# Fitting an antibody Fv to a helical patch on a monooxygenase

An arginine on a helix of the target, antibiotic biosynthesis monooxygenase, gave this site its character. Both chains of the starting antibody Fv converged on it: VH supplied acidic partners, and VL offered backbone hydrogen bonds. All structures and outcomes described here came from computational prediction, and none from experiment.

Target sequence: MIVRIWRGWTTPANADAYEALLKGEVFPGIFAKRVDGFEAIELLRRDDGDEVEFTTLMWFRDLDAVKAFAGHDYEAAYVPVAARRILKRFDDRSRHHERRAREVPEQRETGKG

Starting Fv: VH: QVQLQESGPGLVAPSQSLSITCTVSGFDLAYTDMNWVRQPPGKGLEWLGMITFLGTGYYNSALKSRLSISKDNSKSQVFLKMNSLHTDDTARYYCAREGFTDSFYWGQGTTLTVSS VL: DIVLTQSPASLSASVGETVTITCRASGNIDDYLAWYQQKQGKSPQLLVYSSSNLADGVPSRFSGSGSGTQYSLKINSLQPEDFGSYYCQHIDVSPSTFGGGTKLEIK

Backbone model:
């Protein structure tokens, strides 16, 4: 699994509108491409004083799936113009990491006494 | 299914005002930037302006004094208003949905003729 | 504002030929460029977005390329249905601009 990480920042006043834009327009558009090997998107949000930080984590099966999504220069971030109209700043490049482990705690069973 | 349909008066006299309505379906106007474009007969495409999903308007600088773009999210409608019409404003008028690929999905257009 | 200069303004070609239409931007547009086909009496239809990505349903004989200020649309092995007008477009934060168009006519 490969994660593609990208960050964008809004003013606090624009944060909710940007989140709604992502969920309502951007993510559905990405899903509609039906890229083979694209697995999931996670959206993270952090209030950071006079900015609000959004992180997208896009999960891909392998690097070939990333290239199918992002092209040959796959680290270049493509930021839709609608997003650029509302973002204060954003990453010009997405970072990619190979997942080496995913560990979950064994779920504790509640004993009946 | 995304659909855009323009409706307007068809024929208008010079010096009058134009009002065209774009009715949309298949997407949420509250989260979509919308554009207007016109095409005079036999000529190219001319961008008129846009309204962001937050309601901010941007206009072609050459036409800005005569143009107004507004919308009503609850009716799924975008409106183009143009004042002080001249025969040179004769054109096919299109509304367009701006997609995340930074390209337009076009309506069918409606023809405006400005003539005495 | 970005100005797009499209060339040629008109082009005559035969079925089966390969043609290239160019679009030059007055400044760097970072692949924010789309190509449209418009047949007589119809609305424009998207061919290429982000300079090189084919839109759904567009035949593979169409291709887009370029970077920076120089972009091209290539049509391999022209078919009768390919004749019409072609436009490049750049969308930016506030203005949107179109090239002047290329009319592709049968020879």
């Amino acid at each position: 699994m490969i994660v593609r990480i990208w960050r964008g920042w809004t003013t606090p006043a624009n944060a909710d509108a940007y989140e709604a834009l992502l969920k309502g327009e951007v993510f559905p558009g990405i899903f509609a491409k039906r890229v083979d090997g694209f697995e999931a998107i996670e959206l993270l949000r952090r209030d950071d004083g006079d900015e609000v930080e959004f992180t997208t984590l896009m999960w891909f099966r392998d690097l070939d799936a990333v290239k199918a999504f992002a092209g040959h220069d796959y680290e270049a971030a493509y930021v839709p113009v609608a997003a650029r109209r509302i973002l204060k700043r954003f990453d010009d490049r997405s970072r990619h990491h190979e997942r080496r482990a995913r560990e979950v705690p064994e779920q504790r069973e509640t004993g009946k006494g | 299914q995304v659909q855009l349909q323009e409706s307007g008066p068809g024929l208008v006299a010079p010096s009058q005002s134009l009002s065209i309505t774009c009715t949309v379906s298949g997407f949420d106007l509250a989260y979509t930037d919308m554009n207007w474009v016109r095409q005079p007969p036999g000529k190219g495409l001319e961008w008129l302006g846009m309204i962001t999903f937050l309601g901010t308007g941007y206009y072609n600088s050459a036409l800005k004094s005569r143009l107004s773009i507004s919308k009503d999210n609850s009716k799924s409608q975008v409106f183009l208003k143009m004042n002080s019409l001249h025969t040179d404003d004769t054109a096919r008028y299109y509304c367009a949905r701006e997609g995340f690929t930074d390209s337009f999905y076009w309506g069918q257009g409606t023809t405006l003729t400005v003539s005495s | 504002d970005i100005v797009l200069t499209q060339s040629p303004a008109s082009l005559s070609a035969s079925v089966g030929e390969t043609v290239t239409i160019t679009c030059r931007a007055s400044g760097n547009i970072d692949d924010y460029l789309a190509w449209y086909q418009q047949k007589q009496g119809k609305s424009p239809q998207l061919l290429v977005y982000s300079s090189s990505n084919l839109a759904d349903g567009v035949p593979s004989r169409f291709s887009g390329s370029g970077s920076g200020t120089q972009y091209s649309l290539k049509i391999n092995s022209l078919q009768p249905e390919d004749f019409g007008s072609y436009y490049c477009q750049h969308i930016d934060v506030s203005p949107s601009t179109f090239g002047g168009g290329t009319k592709l006519e049968i020879k």

Residues are numbered sequentially along each chain, and binder residues are marked VH or VL. The arginine was target Arg85. Around it, the target presented a helical stretch from Ala17 to Lys33 and a loop from Tyr78 to Pro80 leading into Val81. Each variant was built on, and compared with, the best design so far, called the reference.

## 1. VH D102G

The substitution D102G in VH ranked far lower than the starting design. VH Asp102, in CDR-H3, had hydrogen-bonded to target Tyr78 and the backbone of Val81 while resting against both residues and Pro80. With glycine, the Fv could not be placed reliably. Losing the carboxylate and loosening the loop may both have contributed.

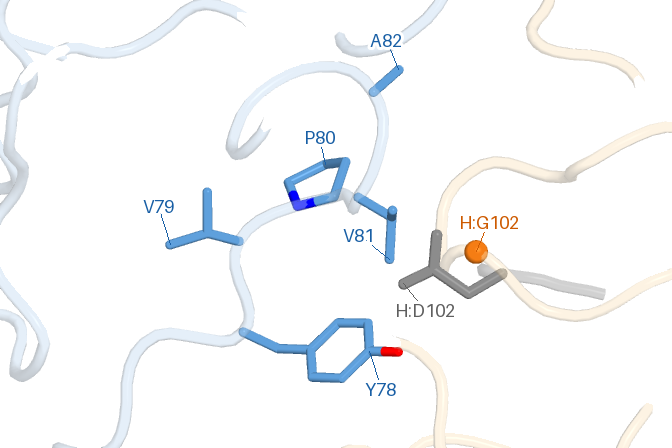
VH D102G beside target Tyr78 to Ala82, with the old side chain in gray, the new residue in orange and target residues in blue. Here and below, any dashes link polar atoms that lie close in one sampled model; only those that persist from model to model count as bonds in the text.

## 2. VH Y31I

With Y31I in VH, predicted affinity rose. The CDR-H1 tyrosine had touched target Ala20, whereas isoleucine reached Gly24 as well, and the backbone of VH Phe100 gained a hydrogen bond to target Glu25. Alanine and glycine leave a shallow surface on a helix, which a compact aliphatic group probably fitted better. This variant became the reference.

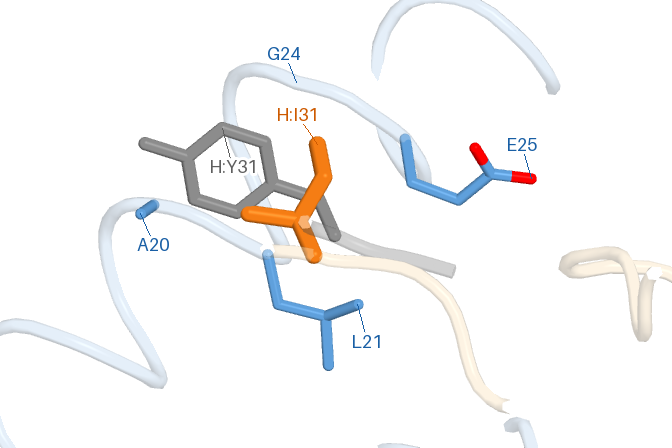
VH Y31I with target Ala20, Leu21, Gly24 and Glu25.

## 3. VH D102E

VH D102E came out far behind in the prediction. Glutamate kept the hydrogen bonds to target Tyr78 and Val81 but no longer packed against Tyr78 or Pro80. VL Tyr32 lost its bond to the target Val79 backbone, VL Ile91 left target Val81, and VH Leu54 left target Ala17. Although the charge was unchanged, an extra methylene apparently disturbed the wider fit.

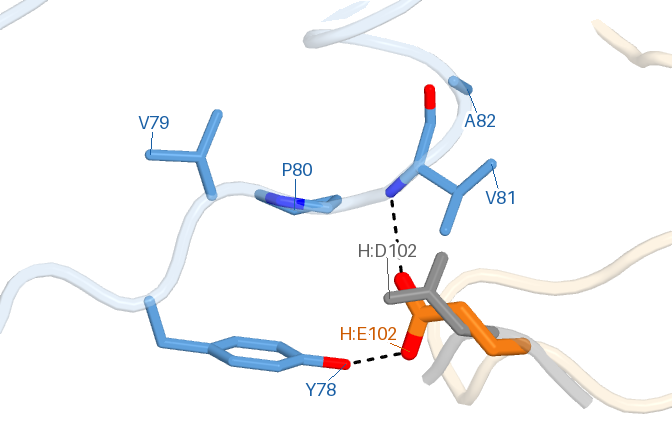
VH D102E near target Tyr78, Pro80 and Val81.

## 4. VL Y49E

Predicted affinity fell with the framework substitution Y49E in VL. Tyrosine had only grazed target Lys33, and glutamate formed no lasting target contact, despite its opposite charge. VH Phe100 gained contact with target Val26, and the VH Thr101 backbone bonded to target Tyr78, so the contacts did not readily explain the decline.

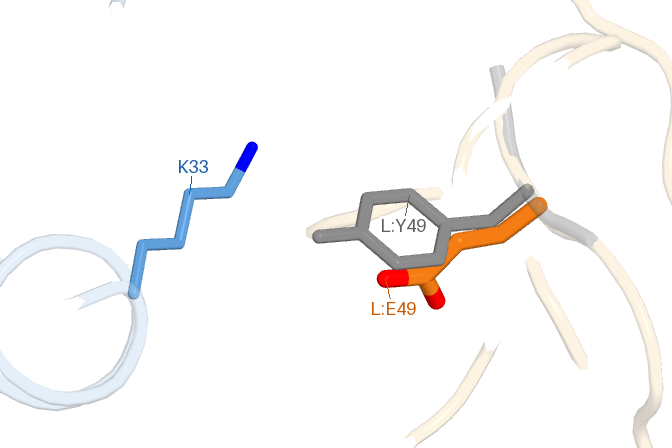
VL Y49E and target Lys33.

## 5. VH F53G

VH F53G ranked about level with the reference and was not kept. The CDR-H2 phenylalanine had lain against target Ala17, Leu21 and Ile86, while glycine made no persistent contact. VH Leu54 also lost target Ile86, and VH Phe100 lost its backbone bond to target Glu25. For all the surface it covered, the ring seemed to bring little net benefit.

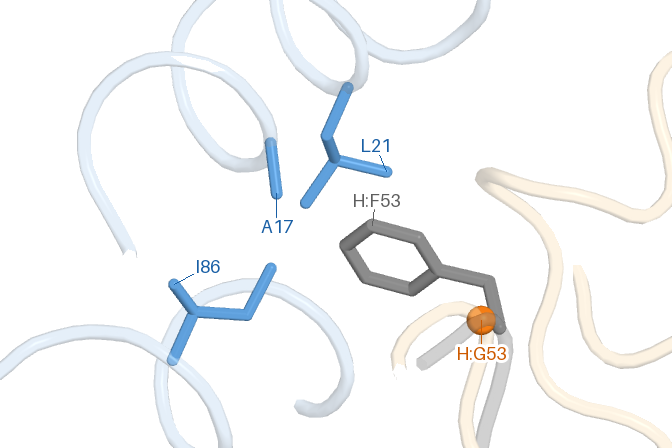
VH F53G facing target Ala17, Leu21 and Ile86.

## 6. VH D102P

The VH D102P variant ranked lower. Proline retained packing against target Val81 but could not reproduce aspartate's hydrogen bonds. VL Tyr32 and VL Val93 lost hydrogen bonds to target Val79 and Arg85, respectively, and VL Ile91 parted from target Val81. New contacts from VH Phe100 to target Val26 and Pro80 apparently did not compensate.

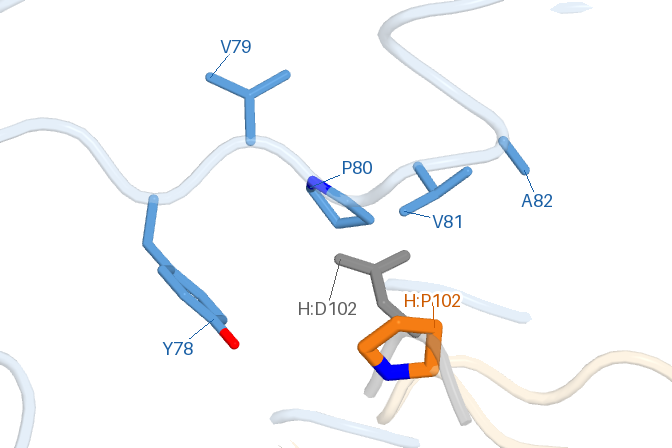
VH D102P alongside target Tyr78 to Ala82.

## 7. VL V93I

VL V93I left predicted affinity essentially unchanged, and valine stayed. Either residue at this CDR-L3 position leaned on target Arg84 and Arg85 and bonded to Arg85 through its own backbone. A main-chain bond needs no particular side chain, which may explain the tolerance.

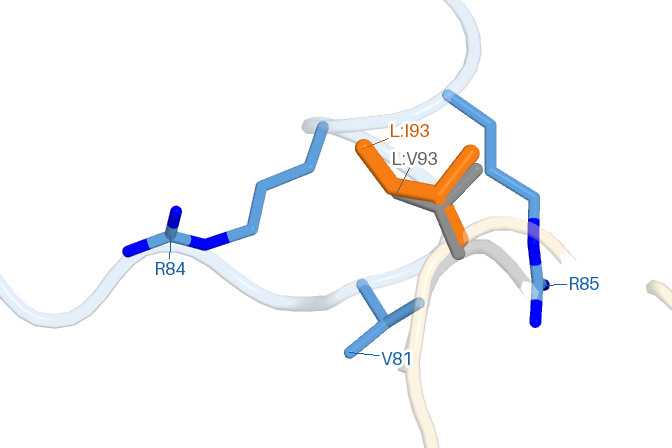
VL V93I with target Val81, Arg84 and Arg85.

## 8. VL I91L

The prediction put VL I91L roughly even with the reference, which was retained. Leucine met target Val81 as isoleucine had, and VH Phe100 added contacts with target Val26 and Pro80 without evident benefit. A hydrophobic side chain of the same size seemed adequate despite its different branching.

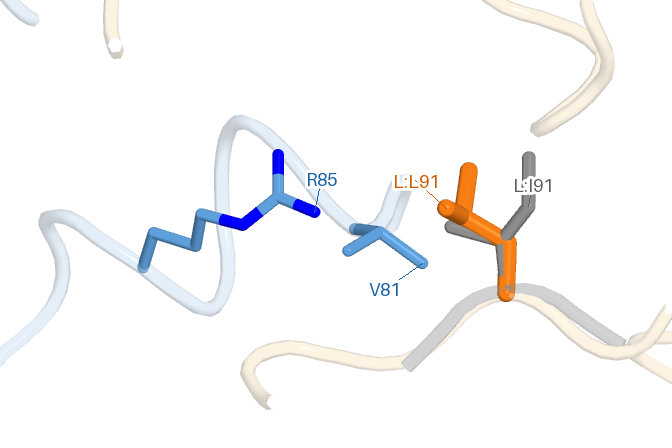
VL I91L near target Val81 and Arg85.

## 9. VL I91W

Predicted affinity fell sharply with VL I91W. Tryptophan still touched target Val81, and VH Phe100 gained the same contacts as in the leucine variant. This time, however, VL Tyr32 lost its hydrogen bond to the target Val79 backbone. The bulky indole plausibly crowded a space suited to a medium aliphatic group.

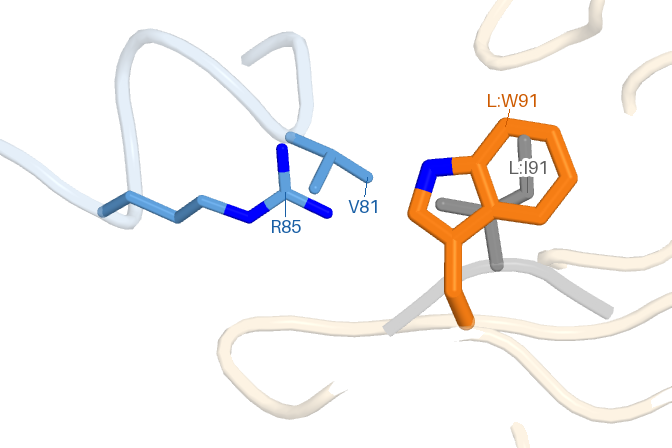
VL I91W beside target Val81 and Arg85.

## 10. VH M50W

VH M50W ranked far below the reference. Tryptophan, like methionine, lay against target Arg85, but the backbone bond from VL Val93 to that arginine disappeared. Flexible methionine may have accommodated the closely surrounded arginine in a way that a rigid ring could not, though the contact change was small for so large a decline.

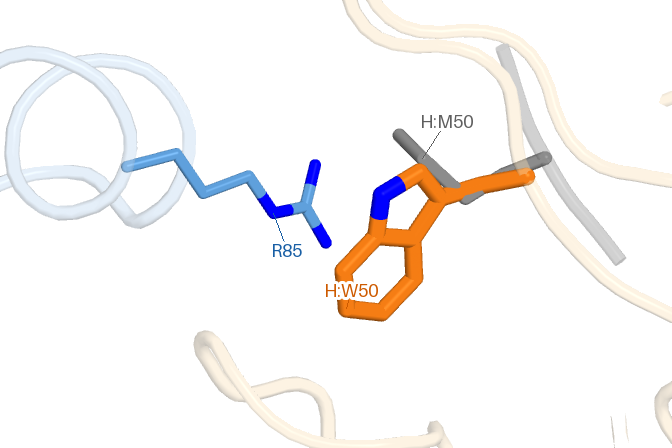
VH M50W next to target Arg85.

## 11. VH D102K

D102K in VH came out far behind in the prediction. No dependable binding arrangement emerged, so new contacts could not be assigned. Lysine is longer than aspartate, carries the opposite charge and cannot accept a hydrogen bond from a backbone amide when protonated. It was probably a poor match for the target surface at Tyr78 and Val81.

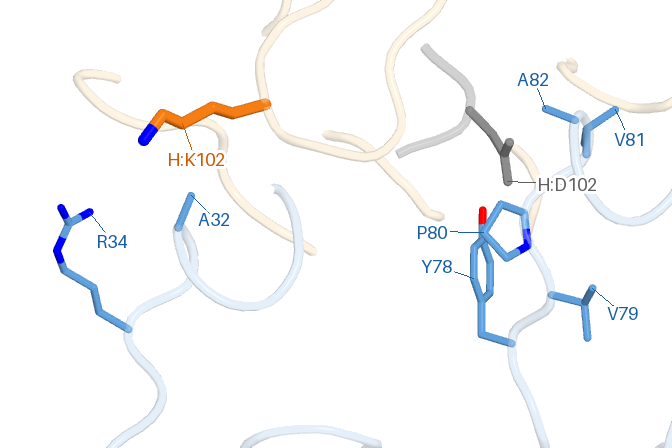
VH D102K laid onto the reference's pose, with target Ala32, Arg34 and Tyr78 to Ala82.

## 12. VL V93T

The ranking hardly moved with VL V93T, which was not carried forward. Threonine preserved valine's packing against target Arg84 and Arg85, along with the backbone bond to Arg85. The two side chains are similar in shape, and a hydroxyl appeared as acceptable as a methyl beside these charged residues.

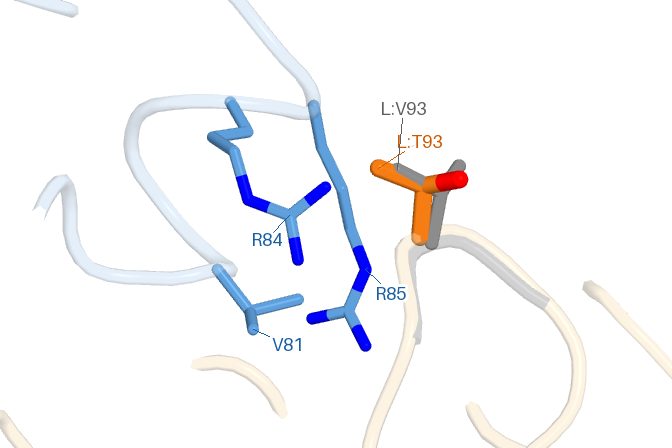
VL V93T alongside target Val81, Arg84 and Arg85.

## 13. VH I31V

VH I31V came out about even in the prediction, so isoleucine remained. Valine maintained the contacts with target Ala20 and Gly24 and also touched Leu21. Both residues are hydrophobic and branch at the beta carbon, which suggested that this compact shape mattered more than the exact length.

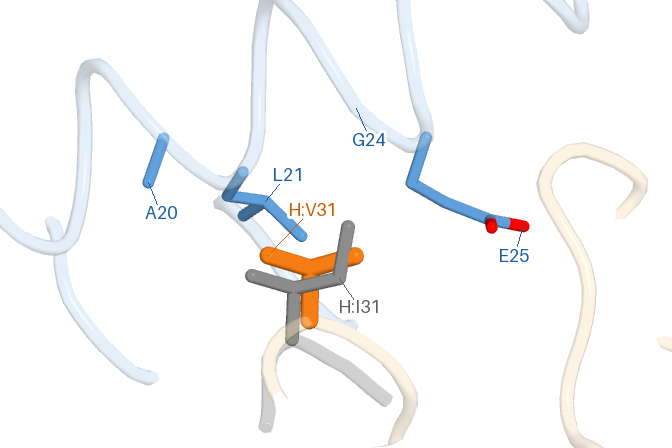
VH I31V facing target Ala20, Leu21, Gly24 and Glu25.

## 14. VH F53Y

With VH F53Y, predicted affinity dropped steeply. Phenylalanine had covered target Ala17, Leu21 and Ile86, but the tyrosine variant yielded no trustworthy placement. Burying a hydroxyl against this nonpolar patch could have been costly. That reading remained tentative, but it would explain why removing the ring was tolerated while adding to it was not.

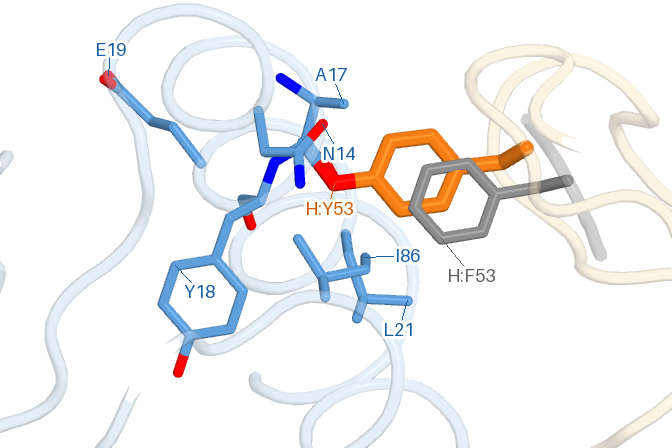
VH F53Y with target residues including Asn14, Ala17, Leu21 and Ile86.

## 15. VL V93D

VL V93D made no appreciable difference to the ranking and was set aside. Aspartate stayed against target Arg84 and formed a salt bridge with it, but gave up valine's packing and backbone bond to Arg85. VH Leu54 also lost contact with target Ala17. The gains and losses may simply have balanced.

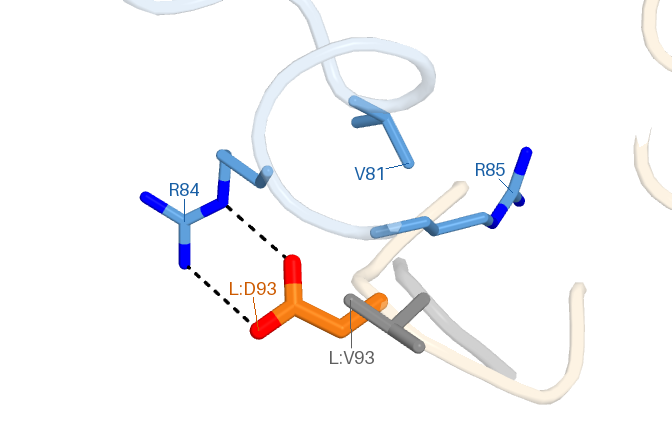
VL V93D near target Val81, Arg84 and Arg85.

## 16. VH F53L

VH F53L came out ahead in the prediction and became the reference. Leucine kept the contacts with target Leu21 and Ile86 while giving up Ala17, and VH Leu54 no longer touched target Ile86. Contacts alone did not explain the gain. Perhaps leucine fitted the patch comfortably, whereas phenylalanine paid a steric cost that left it no better than glycine.

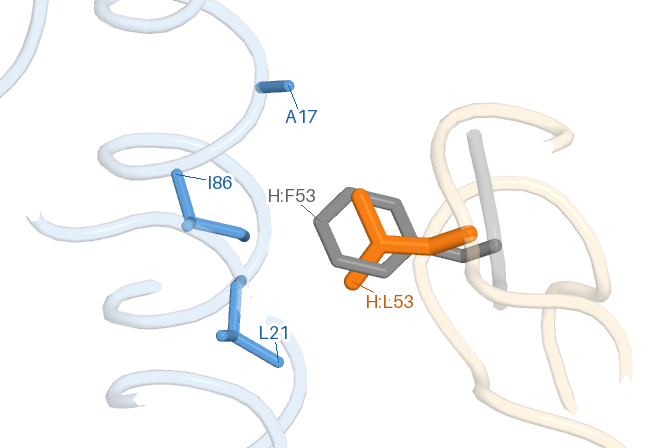
VH F53L beside target Ala17, Leu21 and Ile86.

## 17. VL D92S

Predicted affinity held about steady with VL D92S, and aspartate was retained. Serine made the same backbone hydrogen bond to target Arg85, suggesting that the negative charge was dispensable here. VL Val93 lost its own backbone bond to that arginine without clear cost, so this loss alone was unlikely to explain the VH M50W result.

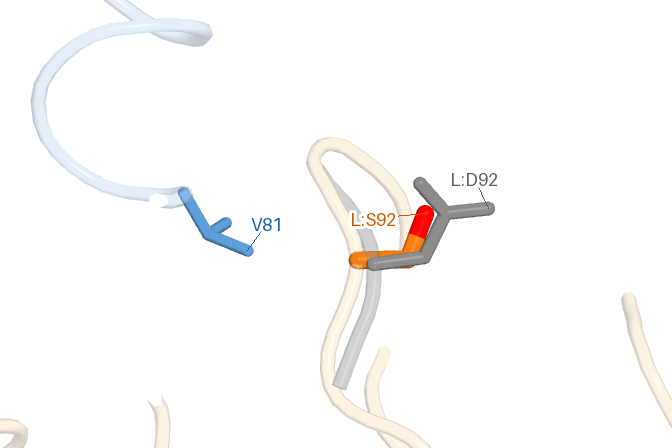
VL D92S with target Val81.

## The resulting design

The best design overall carried Y31I/F53L in VH, with VL unchanged. It ranked far higher than the start, and its interface was predicted with confidence.

Final Fv: VH: QVQLQESGPGLVAPSQSLSITCTVSGFDLAITDMNWVRQPPGKGLEWLGMITLLGTGYYNSALKSRLSISKDNSKSQVFLKMNSLHTDDTARYYCAREGFTDSFYWGQGTTLTVSS VL: DIVLTQSPASLSASVGETVTITCRASGNIDDYLAWYQQKQGKSPQLLVYSSSNLADGVPSRFSGSGSGTQYSLKINSLQPEDFGSYYCQHIDVSPSTFGGGTKLEIK

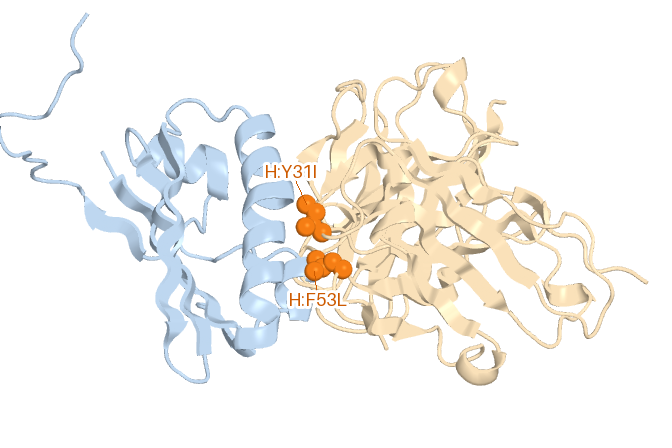
The whole final complex, with the target in pale blue, the binder in pale orange and the side chains of VH Y31I/F53L as orange spheres.

## What this target wanted from a binder

The predictions favored aspartate at VH 102, where a short carboxylate side chain met target Tyr78 and the Val81 backbone. Every replacement tried ranked lower, even glutamate. In the final model, VH Asp33 and VH Glu98 formed salt bridges with target Arg85, and VH Arg97 paired with target Glu25. VH Phe100 lay against target Glu25, Gly29 and Lys33, while VL Tyr32 engaged the target loop. These five binder positions were never varied, so their importance was inferred from contacts alone.

On the nonpolar surfaces, the predictions favored modest aliphatic side chains: isoleucine or valine at VH 31 over target Ala20 and Gly24, leucine at VH 53 against target Leu21 and Ile86, and isoleucine or leucine at VL 91 against target Val81. Methionine was preferred to tryptophan at VH 50, beside target Arg85. VL 92 and VL 93 tolerated every substitution tried without gaining from any.

The choices to avoid, by the same predictions, were tryptophan at VH 50 or VL 91, tyrosine at VH 53, glutamate at VL 49, and glycine, glutamate, proline or lysine in place of VH Asp102.